The target was an AraC effector-binding domain-containing protein.

Target sequence: MTNLTKETAVFPCELVEREYRLTGLSRTAAFPSGFPDAAIQVQRELWARKEEVAQQVNEGVLVSPFMCNGIYAAYLACLETAEGAPVPAGMIDLFLPQATYALVRCTNKTIGQGYDRLHGWIRENEYKRLWYGASQIEVYYIDDEAEEEPVELLIPVQAPRAAEE

Starting binder sequence: MSEKLSDEELKELEEKIYEKIKKLAEELGYEVENKIILIHQHKDEDGEYYLQVFVLLYVKDKNGKKYVGGNIYTSKDLDFEFEFDEIEDI

All structures and outcomes described here are model predictions, and none has been checked by experiment.

With G70V/D89E in the binder, computed binding went up. G70, in the binder's third strand, had no steady partner, whereas valine rested against target Y132. At loop position 89, the longer glutamate formed a salt bridge with target R161, replacing aspartate's packing and its backbone hydrogen bond to target A159. The pose also shifted, and neither substitution could be credited alone. This variant became the baseline, the design against which the next was judged.

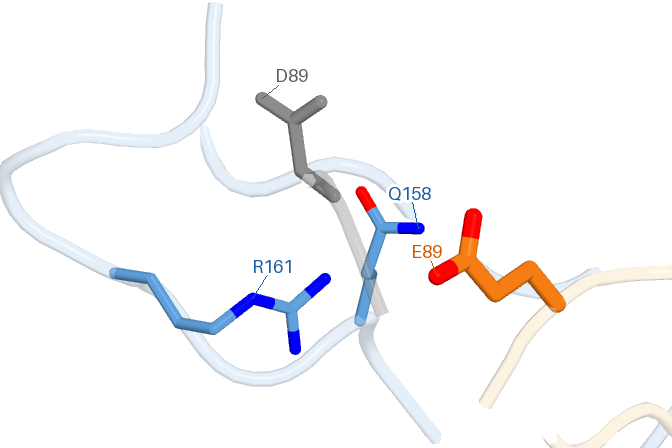
D89E near target Q158 and R161, with the old binder laid onto the new pose, the old side chain gray, the new one orange and target residues blue. Each close-up shows one of several predicted models, with close polar atoms joined by dashes; a bond that most other predictions lack is treated as absent in the text.

L38V/L56Y/E88H sharply decreased predicted affinity. The binder's E88 had lain along target L130, W131 and Y132 and hydrogen-bonded to that loop's backbone, but histidine made no lasting contact. In a different pose, V38 met target M67 instead of L76, and Y56 left M67 for target S26, T28 and A74. Losing the hold on the loop plausibly contributed, and the baseline was kept.

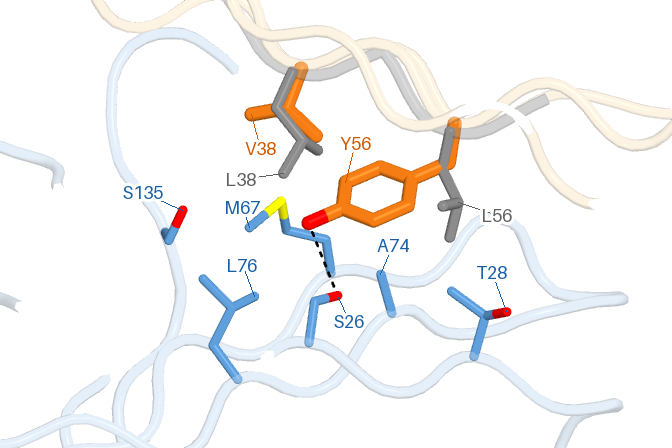
L56Y and L38V among target S26, T28, M67, A74 and L76, with the old binder laid onto the new pose.

L56Q on its own was predicted to boost binding. Glutamine in the second strand preserved leucine's contact with target M67 and added hydrogen bonds to target S135 and the backbone of G133. This spot apparently suited a side chain with a nonpolar stem for the methionine and a polar tip for the neighboring loop. Q56 was carried forward.

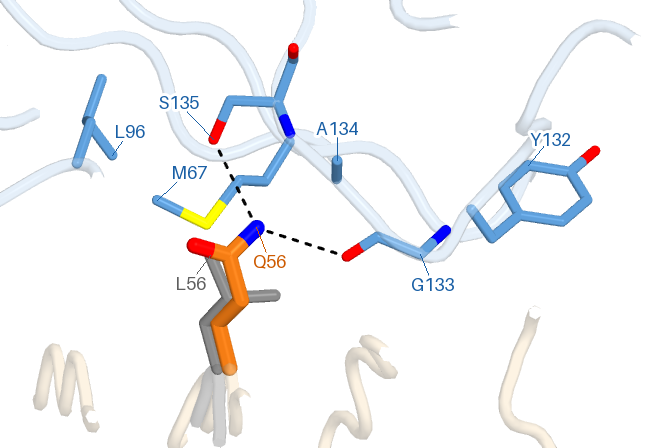
L56Q beside target M67, G133, A134 and S135.

Q52E/Q56R made the binder far less likely to bind, by the model. E52 still touched target Y72 but no longer T28. R56 lay against target M67 and G133 through S135, keeping the hydrogen bond to S135 but losing the one to G133. Elsewhere, binder V68 and E89 lost their contacts with target A134 and Q158. Either new charge, or arginine's length, may have been hard to accommodate, and both glutamines stayed.

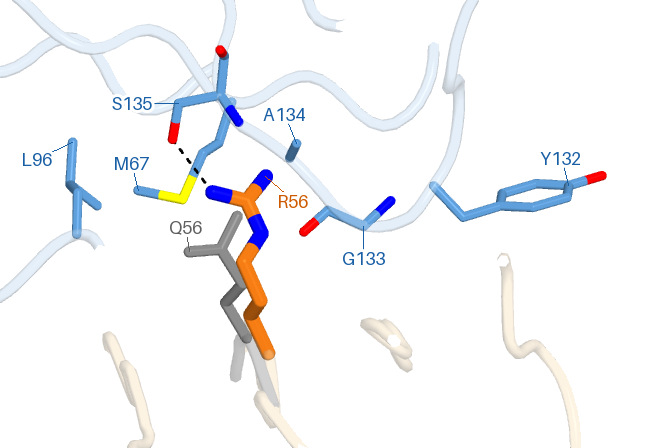
Q56R beside target M67, G133, A134 and S135.

Computed binding fell steeply with F54Y/E88A, which was set aside. Y54 retained phenylalanine's contact with target A74 and also reached M67. Alanine at binder position 88 only grazed the target, giving up glutamate's hydrogen bonds to the backbone of W131, Y132 and G133. Binder Q56 and E89 also lost hydrogen bonds. The missing carboxylate seemed the likelier cause, although a cost from the tyrosine hydroxyl could not be excluded.

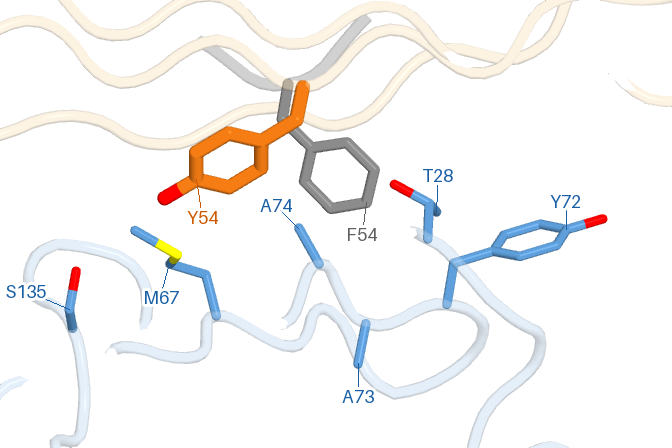
F54Y among target T28, M67, Y72, A73 and A74.

L38A/Y58I/G69M was predicted to diminish binding greatly. In the baseline, L38 sat against target L76 and Y58 against target P97, while G69 just brushed target G133. The model could not place the variant reliably, so its contacts were unknown. Shrinking L38 and Y58 may have removed useful nonpolar packing. None of the substitutions was retained.

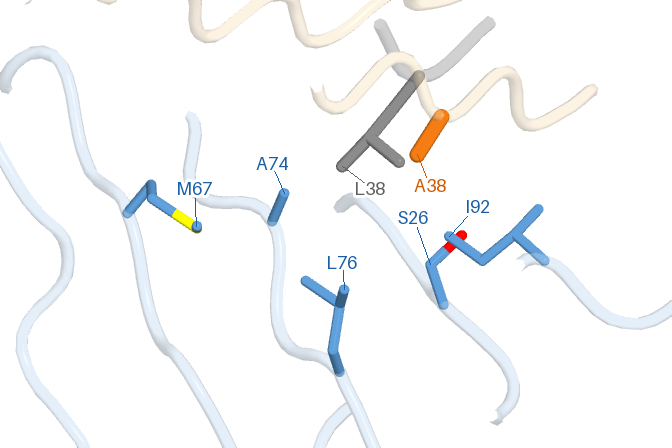
L38A near target M67, A74, L76 and I92.

For N34E/H40K, predicted affinity decreased markedly, and the baseline stood. Both original residues had made hydrogen bonds from the first strand, N34 to the backbone of target F95 and H40 to target S26 and T28. No dependable pose emerged, so it was only an inference that charged replacements suited these uncharged partners poorly.

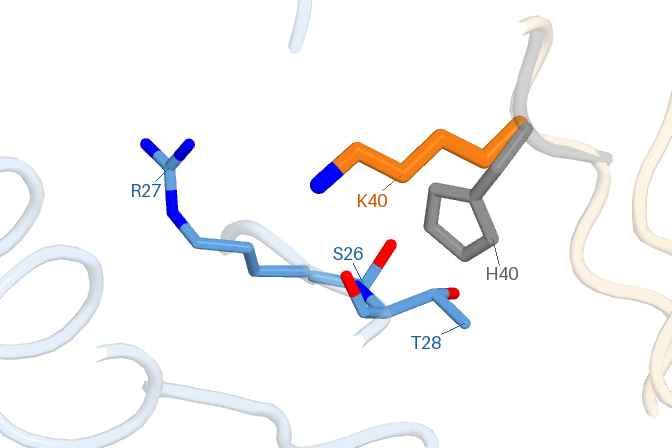
H40K near target S26, R27 and T28, with the variant laid onto the earlier design's pose.

The model rated L38Y/Q56Y much less likely to bind, and it was dropped. Bulky rings replaced the leucine that had met target L76 and the glutamine that had linked target M67, G133 and S135. Crowding or lost hydrogen bonds were reasonable suspects, but the variant's placement was too uncertain to show either.

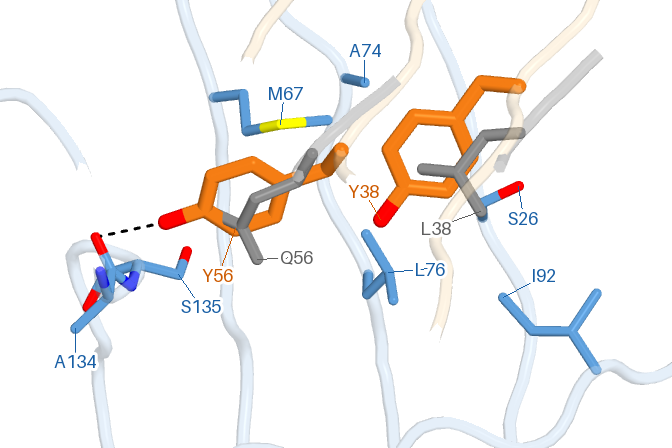
Q56Y and L38Y among target M67, L76, I92, A134 and S135.

With L38A/Y58I/E88G, computed binding went far down. The variant altered the binder residues facing target L76 and P97 and removed the side chain that had bonded to the backbone of target W131 through G133. It yielded no trustworthy pose. L38A/Y58I had now fared badly with two different companions, which cast suspicion on the pair without isolating it. The baseline was unchanged.

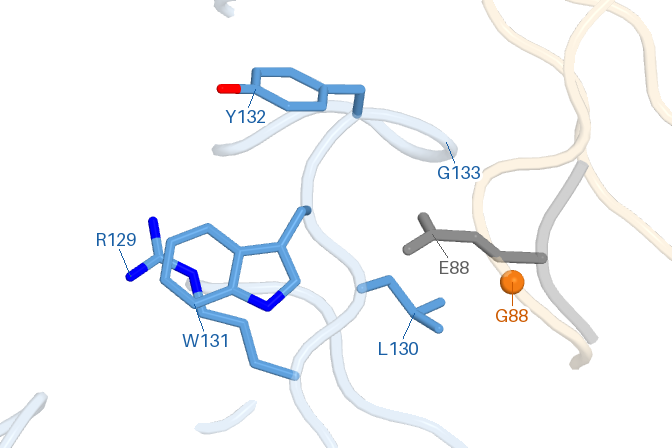
E88G beside target L130, W131, Y132 and G133, with the variant laid onto the earlier design's pose.

H40Y/H42E brought a large decrease in predicted affinity and was not adopted. Binder H40 had hydrogen-bonded to target S26 and T28, while H42 had only skimmed T28. The model did not settle on a bound arrangement, so contacts could not reveal which substitution was responsible.

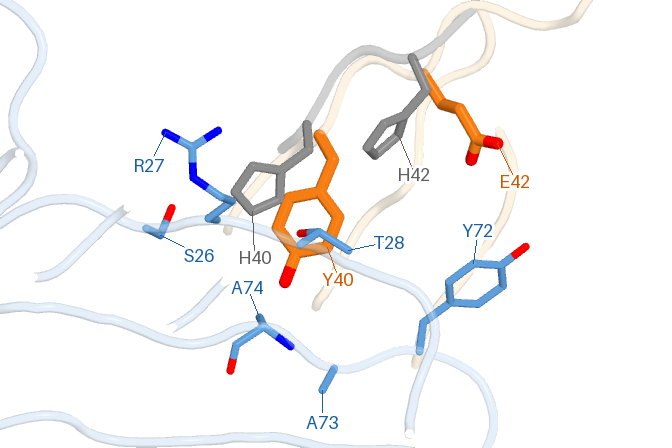
H40Y and H42E near target S26, R27, T28 and Y72, with the variant laid onto the earlier design's pose.

H40Y/V70Q increased predicted affinity. Y40 kept a hydrogen bond to target S26 and spread over target R27, T28 and A74. Where V70 had been making only glancing contact, Q70 nestled against target M67, Y132 and G133 and paired its backbone with that of Y132. Binder Q52 also gained a hydrogen bond to target T28. Tyrosine was thus acceptable at position 40 in this setting, suggesting that H42E had been the liability in the preceding variant. Y40 and Q70 entered the baseline together.

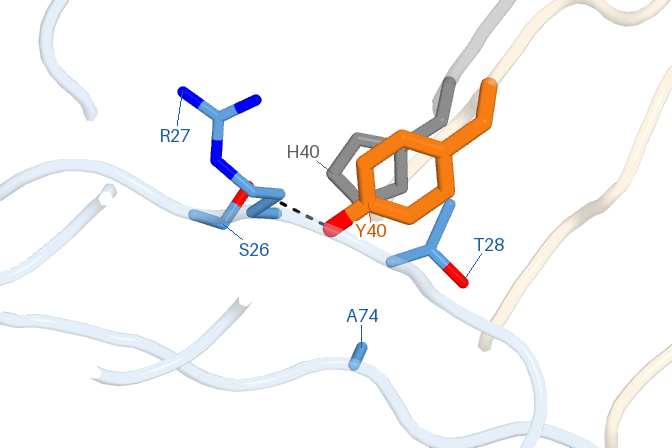
H40Y beside target S26, R27, T28 and A74.

Q70G alone sent computed binding down sharply. The packing against target M67, Y132 and G133 disappeared along with the backbone bond to Y132, and the binder took a different pose in which the G70 backbone bonded to target Y72. Glycine can form backbone hydrogen bonds, but a side chain here probably helped hold the strand in place against the target loop. The baseline kept Q70.

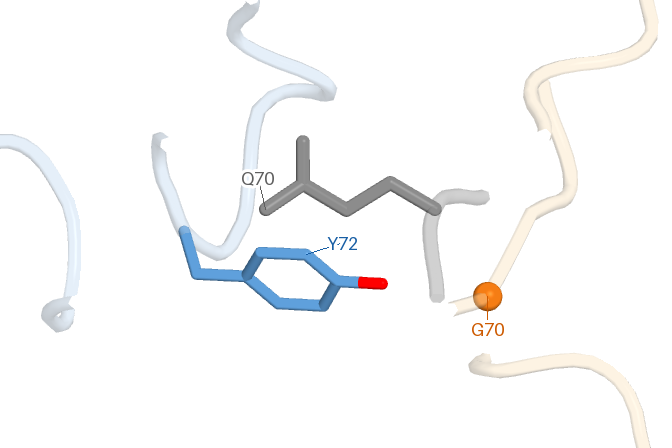
Q70G near target Y72, with the old binder laid onto the new pose.

G69K/Q70S/E86P was more likely to bind, by the model, and became the baseline. K69 leaned on target Y132, which glycine had hardly reached, and P86 maintained glutamate's contact with the same residue. S70 preserved the packing against target M67 and G133 and the backbone pairing with Y132, adding a hydrogen bond to the G133 backbone. A long side chain therefore seemed unnecessary at position 70. Other contacts came and went, including a new hydrogen bond from binder H42 to target T28, so the gain could not be assigned to one substitution.

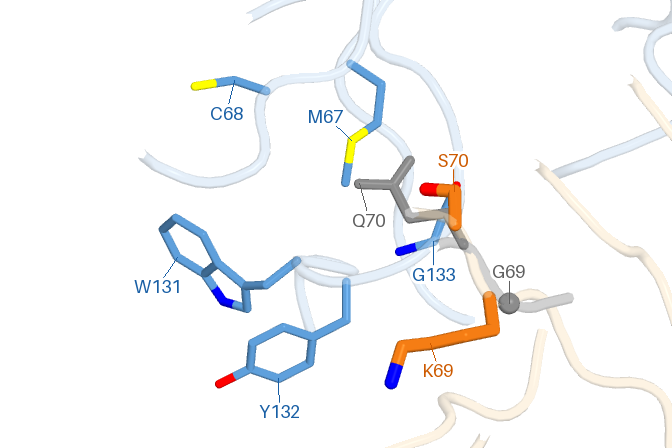
Q70S and G69K beside target M67, W131, Y132 and G133.

P86N/E89R was predicted to diminish binding severely and was discarded. P86 had rested on target Y132, and the E89 backbone had bonded to target Q158. Arginine may have been repelled by nearby target R161, and removing proline may have loosened the binder's loop, but there was no reliable pose to support either idea.

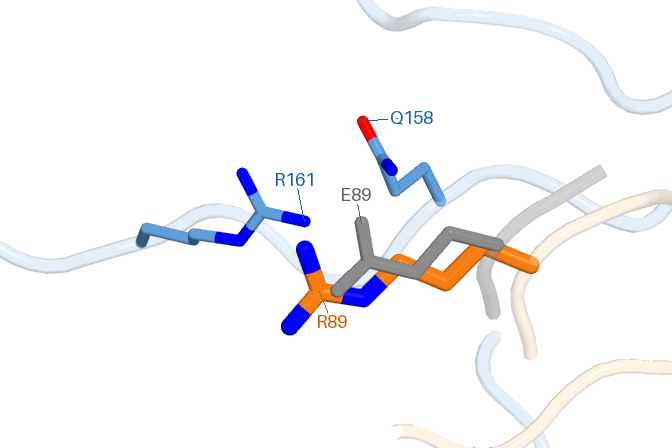
E89R near target Q158 and R161, with the variant laid onto the earlier design's pose.

Predicted affinity decreased greatly with the single substitution F54N. Phenylalanine in the second strand had pressed against target M67 and A74, whereas the small, polar asparagine scarcely reached M67, and the binder adopted a different pose. This nonpolar patch appeared to need a large hydrophobic partner, and F54 remained.

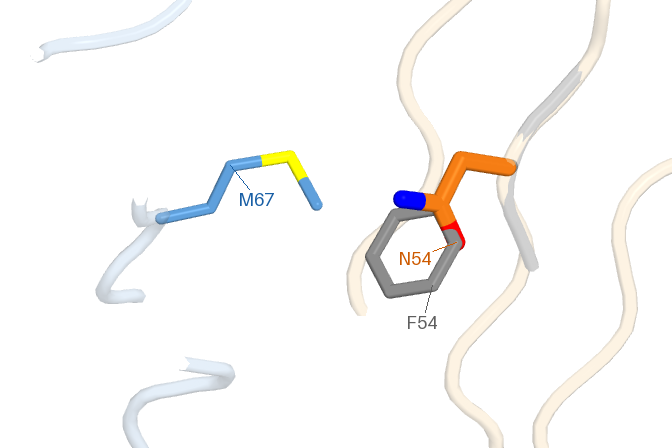
F54N near target M67, with the old binder laid onto the new pose.

N34E/E88F drove computed binding far down. In a changed pose, E34 formed a salt bridge with target K128 and F88 touched target I71. Gone were N34's contacts with target F95 and P97 and E88's hydrogen bonds to the backbone of target W131 and Y132, which a phenyl ring cannot make. The new contacts evidently did not compensate, and the baseline held.

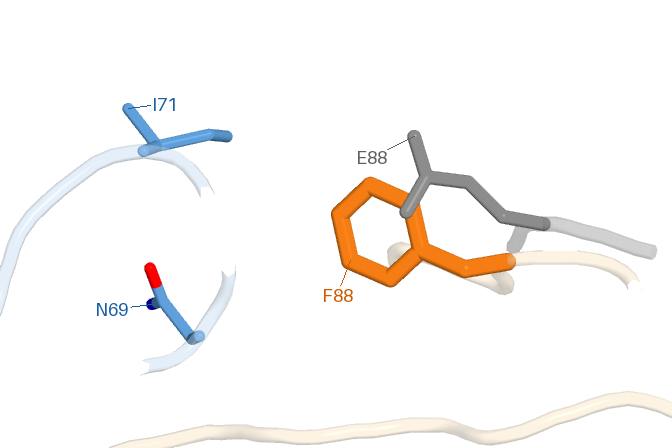
E88F near target N69 and I71, with the old binder laid onto the new pose.

The best design overall was the baseline established by G69K/Q70S/E86P. It differed from the start by H40Y/L56Q/G69K/G70S/E86P/D89E, with far higher predicted affinity and a confidently modelled interface.

Final binder sequence: MSEKLSDEELKELEEKIYEKIKKLAEELGYEVENKIILIYQHKDEDGEYYLQVFVQLYVKDKNGKKYVKSNIYTSKDLDFEFEFDPIEEI

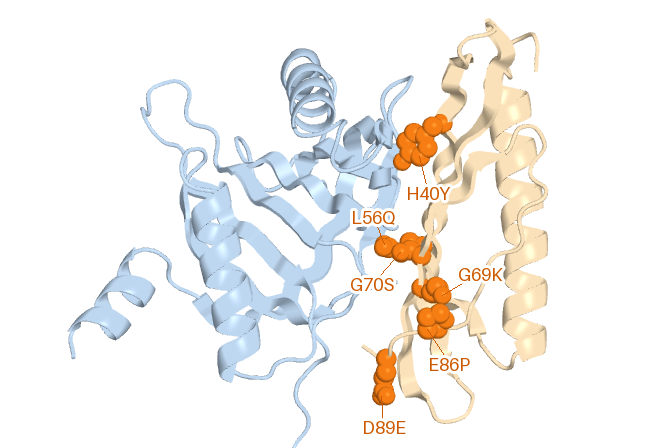
The whole final complex, with the target pale blue, the binder pale orange and the side chains that differ from the start as orange spheres.

For this target, the predictions favored a binder whose strands covered the nonpolar surface with hydrophobic side chains. The clearest case was F54 against target M67 and A74. Around it, binder L38 met target L76 and I92, and Y58 met target P97. Binder I36 and I72 also packed in the interface, though they were never varied.

The favored polar contacts centered on the target loop from L130 to S135. Binder position 56 did best with glutamine, and position 70 needed a side chain, with serine sufficient. Glutamate at 88 bonded to the loop's backbone, and every variant replacing it fared far worse, though always alongside other substitutions. K69 and P86 against target Y132, Y40 beside target S26 through T28, and E89 near target Q158 all belonged to favored combinations, without being tested singly.

The predictions argued most directly against a small polar residue at binder position 54 and glycine at 70. With less certainty, because these came in combinations, they also disfavored resizing L38, shrinking Y58, placing tyrosine or arginine at 56, introducing charges at 34, 40, 42 or 52, and reversing the charge at 89.